Target, a GIY-YIG nuclease family protein from Clostridium: MGVYIIVNKTRSNDKELIIKIGCSKNIHNRFKQIKKSFIFNGIKDELEIMQVIRCNKYKIMEKHLHQIMHSKKLINKYGNEWFKTDEDFLNRALMRIDLNYYK

Starting design, a 74-residue minibinder: NAEAIRVLAELEAALARGDPAAVQRYLDDPAVRGLNTVLLIRNNVSDGVPEPGSPQARFARRQARRAIRRLRRQ

Predicted complex (target, then binder):
Amino acid sequence: MGVYIIVNKTRSNDKELIIKIGCSKNIHNRFKQIKKSFIFNGIKDELEIMQVIRCNKYKIMEKHLHQIMHSKKLINKYGNEWFKTDEDFLNRALMRIDLNYYK
Amino acid sequence: NAEAIRVLAELEAALARGDPAAVQRYLDDPAVRGLNTVLLIRNNVSDGVPEPGSPQARFARRQARRAIRRLRRQ
């Protein structure tokens, strides 16, 4: 259980990351579902886990991260939880999360 | 904070070569184990040290290097 960050490797490069920030009780199962959804919709983009944050208060942590990342929000036909960002911005956002608070 | 900087550099190198025993040893080092950066890296390797060059490994290495720069400014 926790928060996950998935990177779209196909659409990302060294300067620009296309990422999904979500949460689940079972991150592995959720990642499989997201990949299946891409395949079902004919999207051949390659997805990979970039960060996992295991915690009990994962829904609250996800909401906080979405608020921090709001200026990077990307609207696409596969959801509202995708962002276009750079790695430094993402790292600074993660450093604002007090992991002990969400434990 | 010379010791924390040294351990973070060793952690970064261990991630680069994909050495699971070294990664775990440096993650557990008292000089760094309480840092938020190290907690994030520990989460990323909880199911095994990721393949060198993978998005997870590259991001973890960048996090370690960023923590080193922060400590050097102090």

The site centres on the target's strand from Glu48 to Arg54 and its largely helical stretch from Glu87 onward. The binder meets it with helix 3, helix 4 and the loop between them. All structures and effects on binding described here come from computational prediction, not laboratory measurement. Substitutions are always in the binder, and the starting design is the first running best.

## Trial 1: position 43

Does binding rise after Asn43Trp in helix 3?

Prediction: No, it falls. Asn43 rests against target Ile53 and hydrogen-bonds to the backbone of target Arg54. Tryptophan touches target Ile53, Arg54 and Leu99 but loses that bond, and binder Ser46 loses its own bond to Arg54. The added bulk seems a poor trade for these polar contacts.

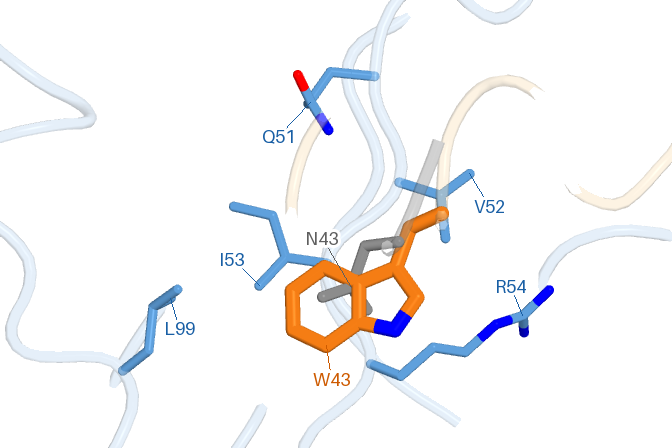
Asn43Trp beside target Ile53, Arg54 and Leu99, with the old side chain gray, the new one orange and target residues blue. The close-ups each come from a single predicted structure, whose polar contacts are dashed; a bond that most other predictions lack is treated as absent in the text.

## Trial 2: position 59

A quick check on Phe59Glu in helix 4: gain, loss, or wash?

Prediction: A large loss. Phe59 sits among target Met50, Gln51, Glu87, Leu90 and Leu94. The glutamate variant cannot be placed reliably on the target, so its contacts are unknown. A negative charge probably suits neither the hydrophobic side chains nor the acidic Glu87.

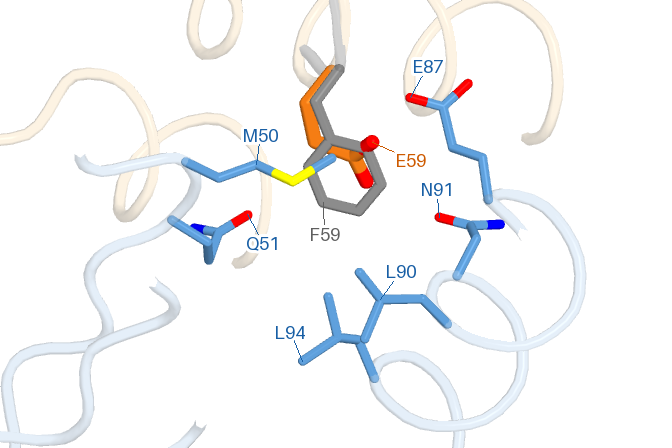
Phe59Glu, overlaid on the earlier design's pose, among target Met50, Gln51, Glu87, Leu90 and Leu94.

## Trial 3: positions 47 and 56

Does Asp47Thr + Gln56Val give better affinity than the running best has?

Prediction: No, far poorer affinity. In the loop, Asp47's salt bridge to target Arg54 gives way to a threonine that only grazes target His28. In helix 4, Val56 keeps glutamine's contact with target Met50 and adds Glu48. The lost salt bridge is a plausible cause, but the two effects cannot be separated.

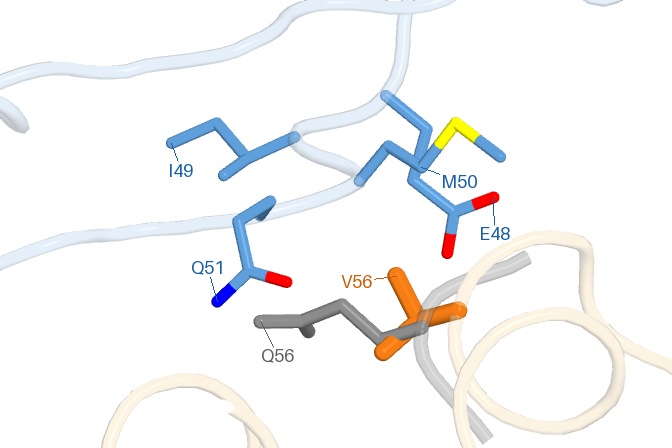
Gln56Val beside target Glu48, Ile49, Met50 and Gln51.

## Trial 4: position 39

Does binding rise after Leu39Val in helix 3?

Prediction: No, it falls. Both side chains touch target Leu99, and binder Asn43 even gains packing against target Arg54, so the contacts do not explain the drop. Valine's weaker preference for helices may contribute.

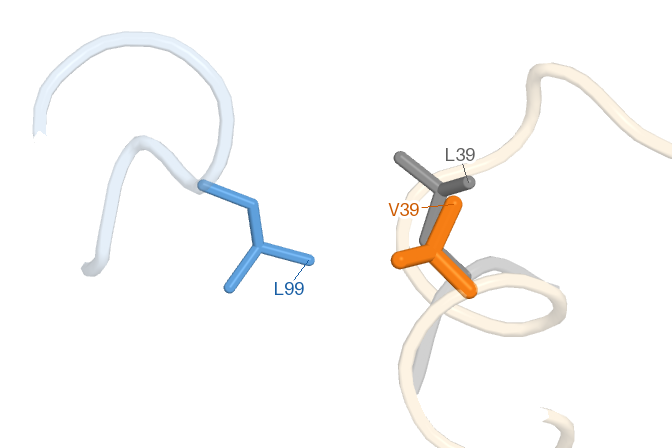
Leu39Val beside target Leu99.

## Trial 5: position 55

Is Pro55Val in helix 4 a gain, a loss, or a wash?

Prediction: A gain. Valine keeps proline's contacts with target Val7, Lys9 and Glu48 and also reaches Met50. Its backbone forms a hydrogen bond to target Glu48, probably using the amide hydrogen that proline lacks. Pro55Val is carried forward into the running best.

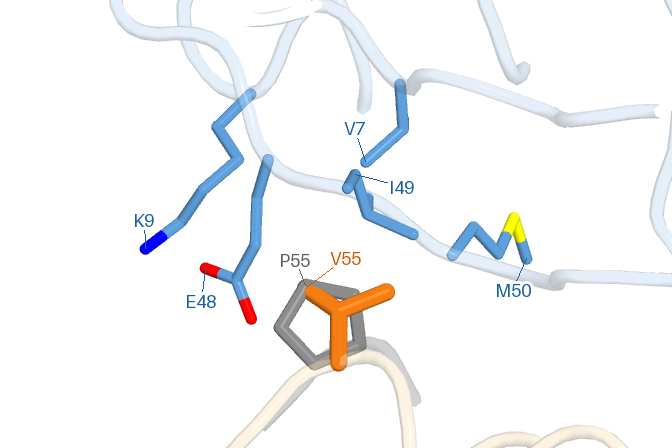
Pro55Val among target Val7, Lys9, Glu48 and Met50.

## Trial 6: position 43

Does Asn43Gln give this binder better affinity than the running best?

Prediction: No, about equal affinity. Like asparagine, glutamine lies against target Ile53 and bonds to the backbone of target Arg54. The extra length appears harmless while an amide still makes that bond. Asn43 stays.

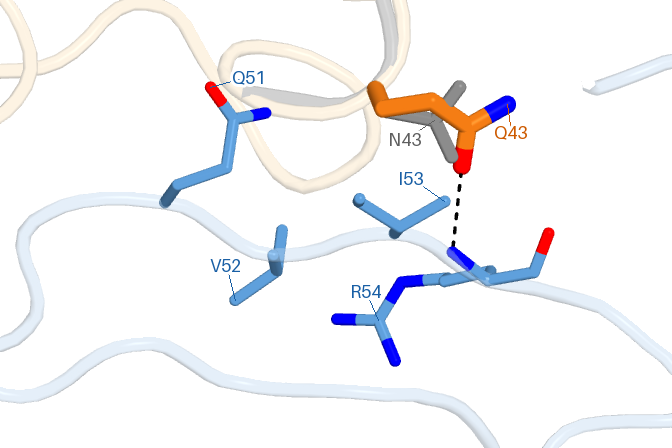
Asn43Gln beside target Val52, Ile53 and Arg54.

## Trial 7: position 59

Does binding rise after Phe59Leu?

Prediction: No, it falls steeply. Leucine retains only target Gln51, giving up Met50, Glu87, Leu90 and Leu94. Binder Asn44 also loses its bond to Gln51, and binder Val55 leaves target Val7 and Lys9. New contacts from binder Asn36, Leu40 and Gln56 do not compensate. Hydrophobicity alone seems insufficient without the reach of the ring.

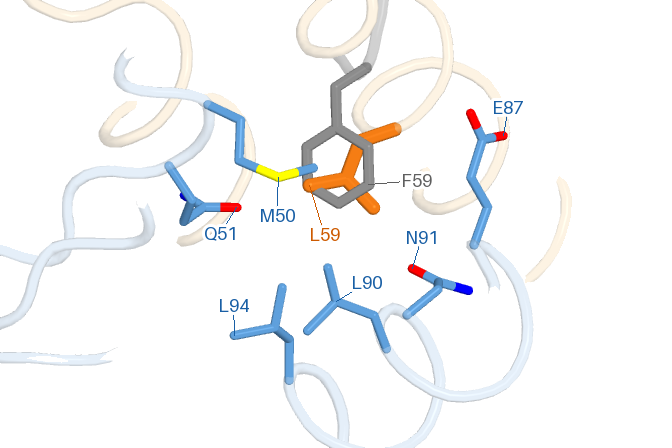
Phe59Leu among target Met50, Gln51, Glu87, Leu90 and Leu94.

## Trial 8: position 59

A quick check on Phe59His: gain, loss, or wash?

Prediction: A loss. Histidine stays against target Met50 and Gln51 and hydrogen-bonds to Gln51 and Glu87, but no longer touches Leu90 or Leu94. Binder Leu40, Gln56 and Arg66 also shed some packing. A smaller, polar ring apparently replaces only part of what phenylalanine offers this largely hydrophobic patch.

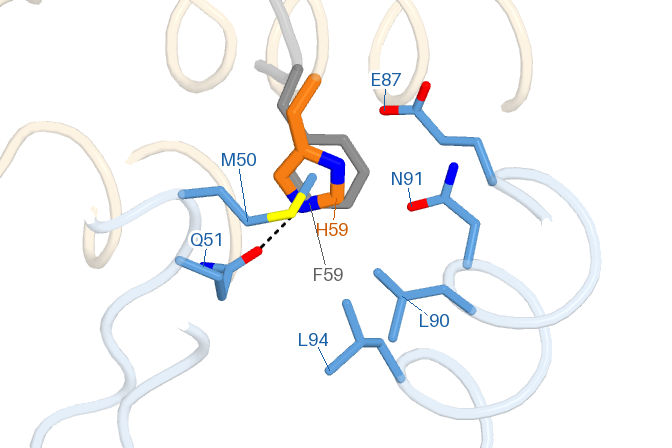
Phe59His among target Met50, Gln51, Glu87, Leu90 and Leu94.

## Trial 9: position 39

Does Leu39Arg give better affinity than the running best has?

Prediction: No, poorer affinity. Arginine keeps leucine's contact with target Leu99 and adds a hydrogen bond to Asn100. Meanwhile binder Gln56 comes away from target Ile49 and Met50, which may outweigh the new bond.

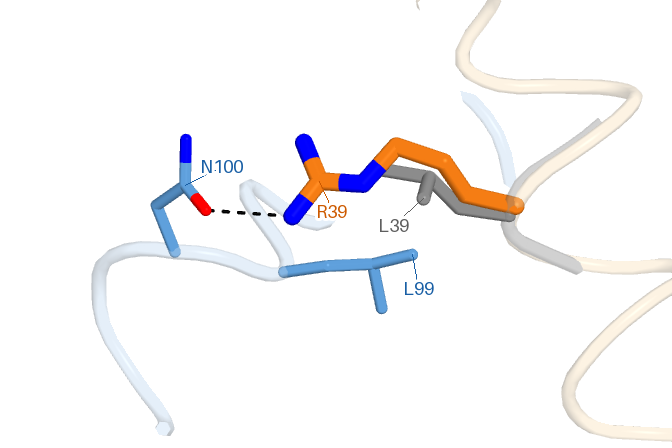
Leu39Arg beside target Leu99 and Asn100.

## Trial 10: position 47

Does binding rise after Asp47Tyr?

Prediction: No, it falls. Tyrosine leans on target His28 and Arg54 and hydrogen-bonds to the latter, but the salt bridge is gone. Binder Gln56 trades its packing on target Ile49 and Met50 for a backbone bond to Glu48, and binder Leu40 leaves target Met95. The positive charge of target Arg54 probably favors an acidic partner.

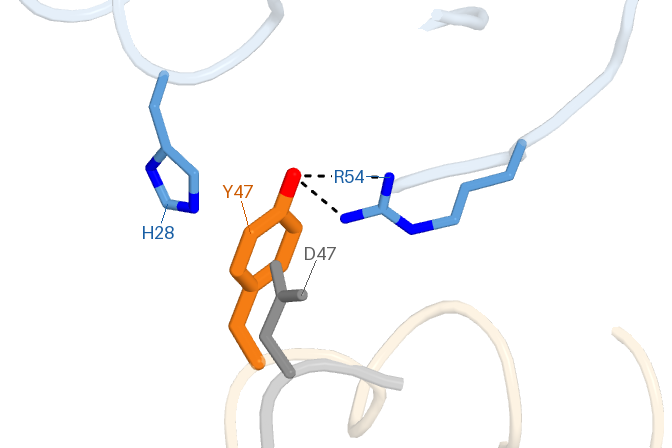
Asp47Tyr beside target His28 and Arg54.

## Trial 11: position 36

Is Asn36Gln in helix 3 a gain, a loss, or a wash?

Prediction: A gain. Asparagine bonds to the backbone of target Ile97 and touches Leu99. Glutamine keeps both, adding a bond to the backbone of target Leu94 and packing against Met95, while binder Leu40 shifts from target Met95 to Leu94. The extra methylene seems to bring more backbone within the amide's reach. Asn36Gln joins Pro55Val in the running best.

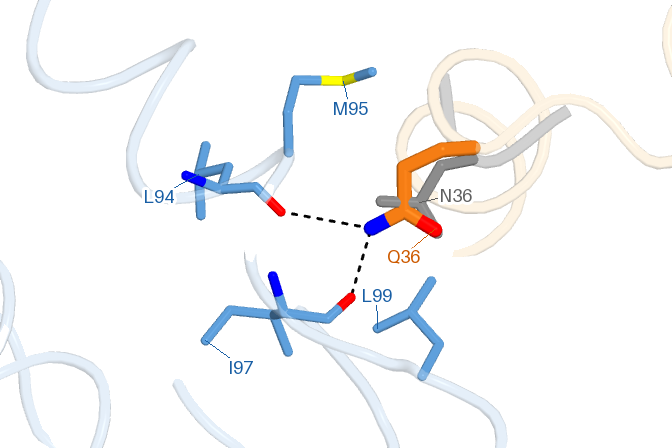
Asn36Gln among target Leu94, Met95, Ile97 and Leu99.

## Trial 12: position 55

Does Val55Arg give this binder better affinity than the running best?

Prediction: No, about equal affinity. Arginine loses target Lys9 and Met50 but still touches Val7 and Glu48. Its backbone bond to Glu48 persists, and binder Gln56 gains one too. This suggests that a free backbone amide matters more here than the particular side chain. Val55 stays.

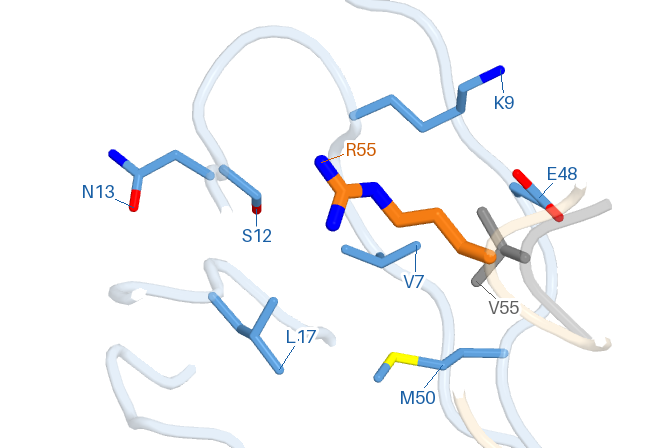
Val55Arg among target Val7, Lys9, Glu48 and Met50.

## Trial 13: positions 39 and 56

Does binding rise after Leu39Arg + Gln56Met?

Prediction: Yes, it rises. Arg39 again keeps target Leu99 and bonds to Asn100. Met56 touches target Ile49, where glutamine touches both Ile49 and Met50. Binder Asn43 gains contact with target Val52, and binder Gln63 moves its hydrogen bond from target Gln51 to Asn91, against which it also packs.

Leu39Arg alone is a predicted loss in trial 9, so its value seems to depend on context. That context now includes both Met56 and Gln36, and Gln56Met is untested alone, so neither new substitution can take the credit. Both enter the running best.

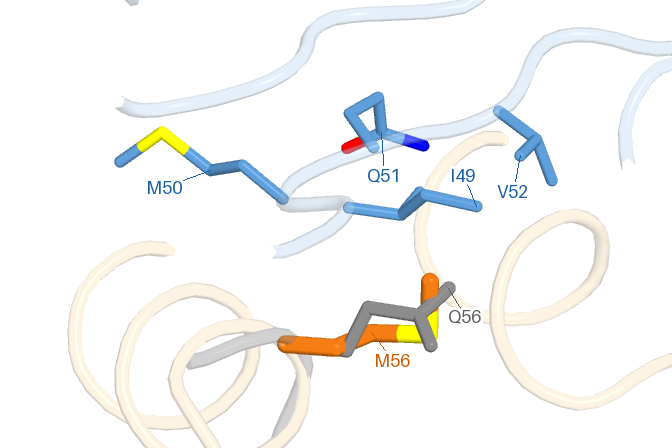
Gln56Met beside target Ile49, Met50, Gln51 and Val52.

## Trial 14: position 44

A quick check on Asn44Ser in helix 3: gain, loss, or wash?

Prediction: A wash. Serine preserves the hydrogen bonds to target Gln51 and the Val52 backbone, but drops the bond to the Met50 backbone and the packing against Gln51. Binder Asn43 and Met56 lose target Val52 and Ile49, respectively. The preserved bonds may be the ones that matter. Asn44 stays.

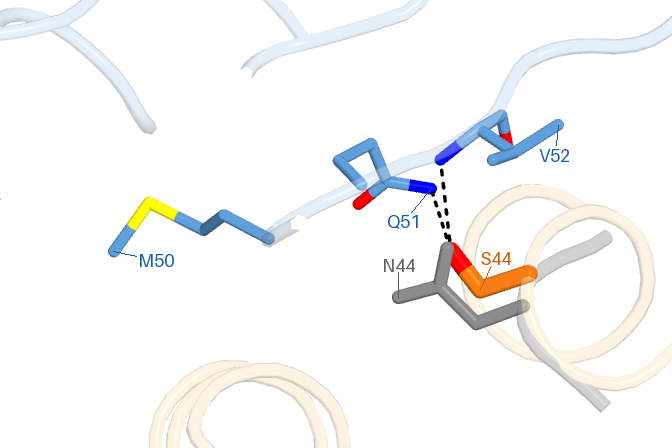
Asn44Ser beside target Met50, Gln51 and Val52.

## Trial 15: position 36

Does Gln36Asn give better affinity than the running best has?

Prediction: No, poorer affinity. Asparagine still touches target Met95 and Leu99 but loses the bonds to the backbone of Leu94 and Ile97. Binder Gln63 also parts from target Asn91. This supports the idea that glutamine's length positions the amide well.

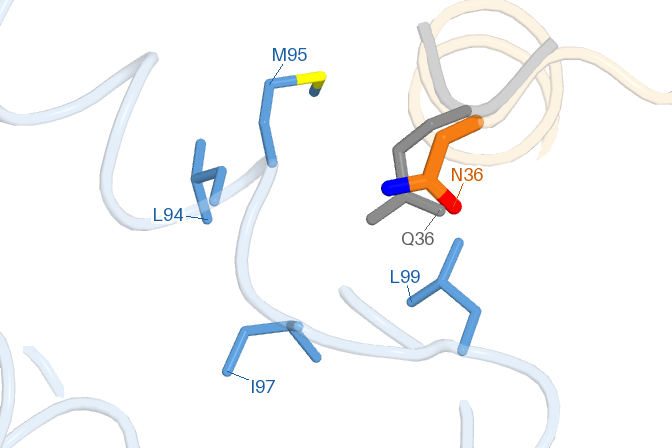
Gln36Asn among target Leu94, Met95, Ile97 and Leu99.

## Trial 16: position 36

Does binding rise after Gln36Arg?

Prediction: No, it falls. Arginine bonds to the target backbone at Met95 and Ile97, giving up the Leu94 bond and the Leu99 contact. Binder Gln63 returns from target Asn91 to Gln51, and binder Arg66 gains packing against target Asp88. A longer, charged side chain seems to fit less well than glutamine's neutral amide.

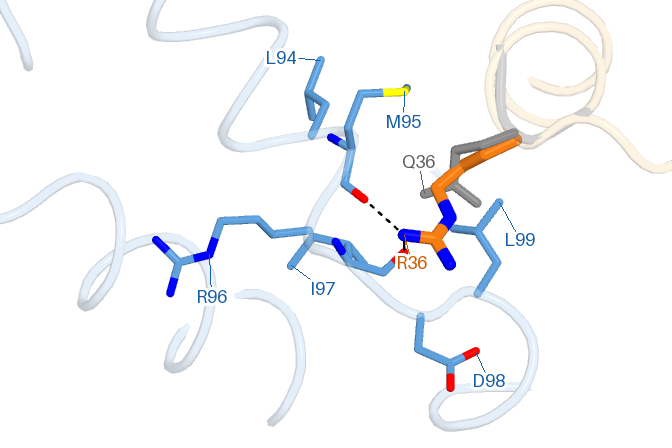
Gln36Arg among target Leu94, Met95, Ile97 and Leu99.

## The overall best

The best design carries Asn36Gln + Leu39Arg + Pro55Val + Gln56Met. It is predicted to bind far better than the starting design, and its interface is modelled with confidence.

Its sequence: NAEAIRVLAELEAALARGDPAAVQRYLDDPAVRGLQTVRLIRNNVSDGVPEPGSVMARFARRQARRAIRRLRRQ

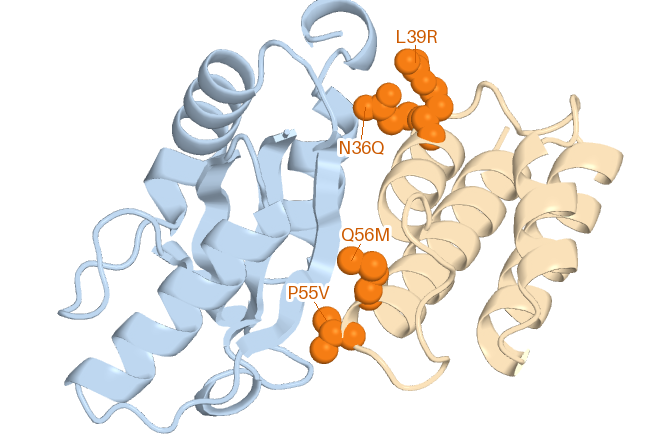
The whole final complex, with the target pale blue, the binder pale orange and the side chains that differ from the start as orange spheres.

## What does this target want from a binder?

In helix 4, the predictions favor phenylalanine at position 59, set against target Met50, Gln51, Glu87 and Leu94. Histidine is poorer there, and leucine and glutamate are far poorer. Position 55 does best when its backbone can bond to target Glu48, so valine or arginine suits it better than proline. Binder Arg62 and Arg66 form salt bridges with the target's acidic Glu87 and Asp88 patch, though no trial tests them.

In helix 3, the predictions favor hydrogen bonds to the target's backbone. That means glutamine at 36 over asparagine or arginine, either amide at 43 over tryptophan, and asparagine or serine at 44. Position 39 covers target Leu99, where leucine beats valine, and arginine comes out ahead only in the design that also has Gln36 and Met56.

In the loop, they favor aspartate at 47, opposite target Arg54. They argue against giving up that salt bridge, or the nearby bond to the Arg54 backbone, for a bulkier side chain that merely touches more of the target.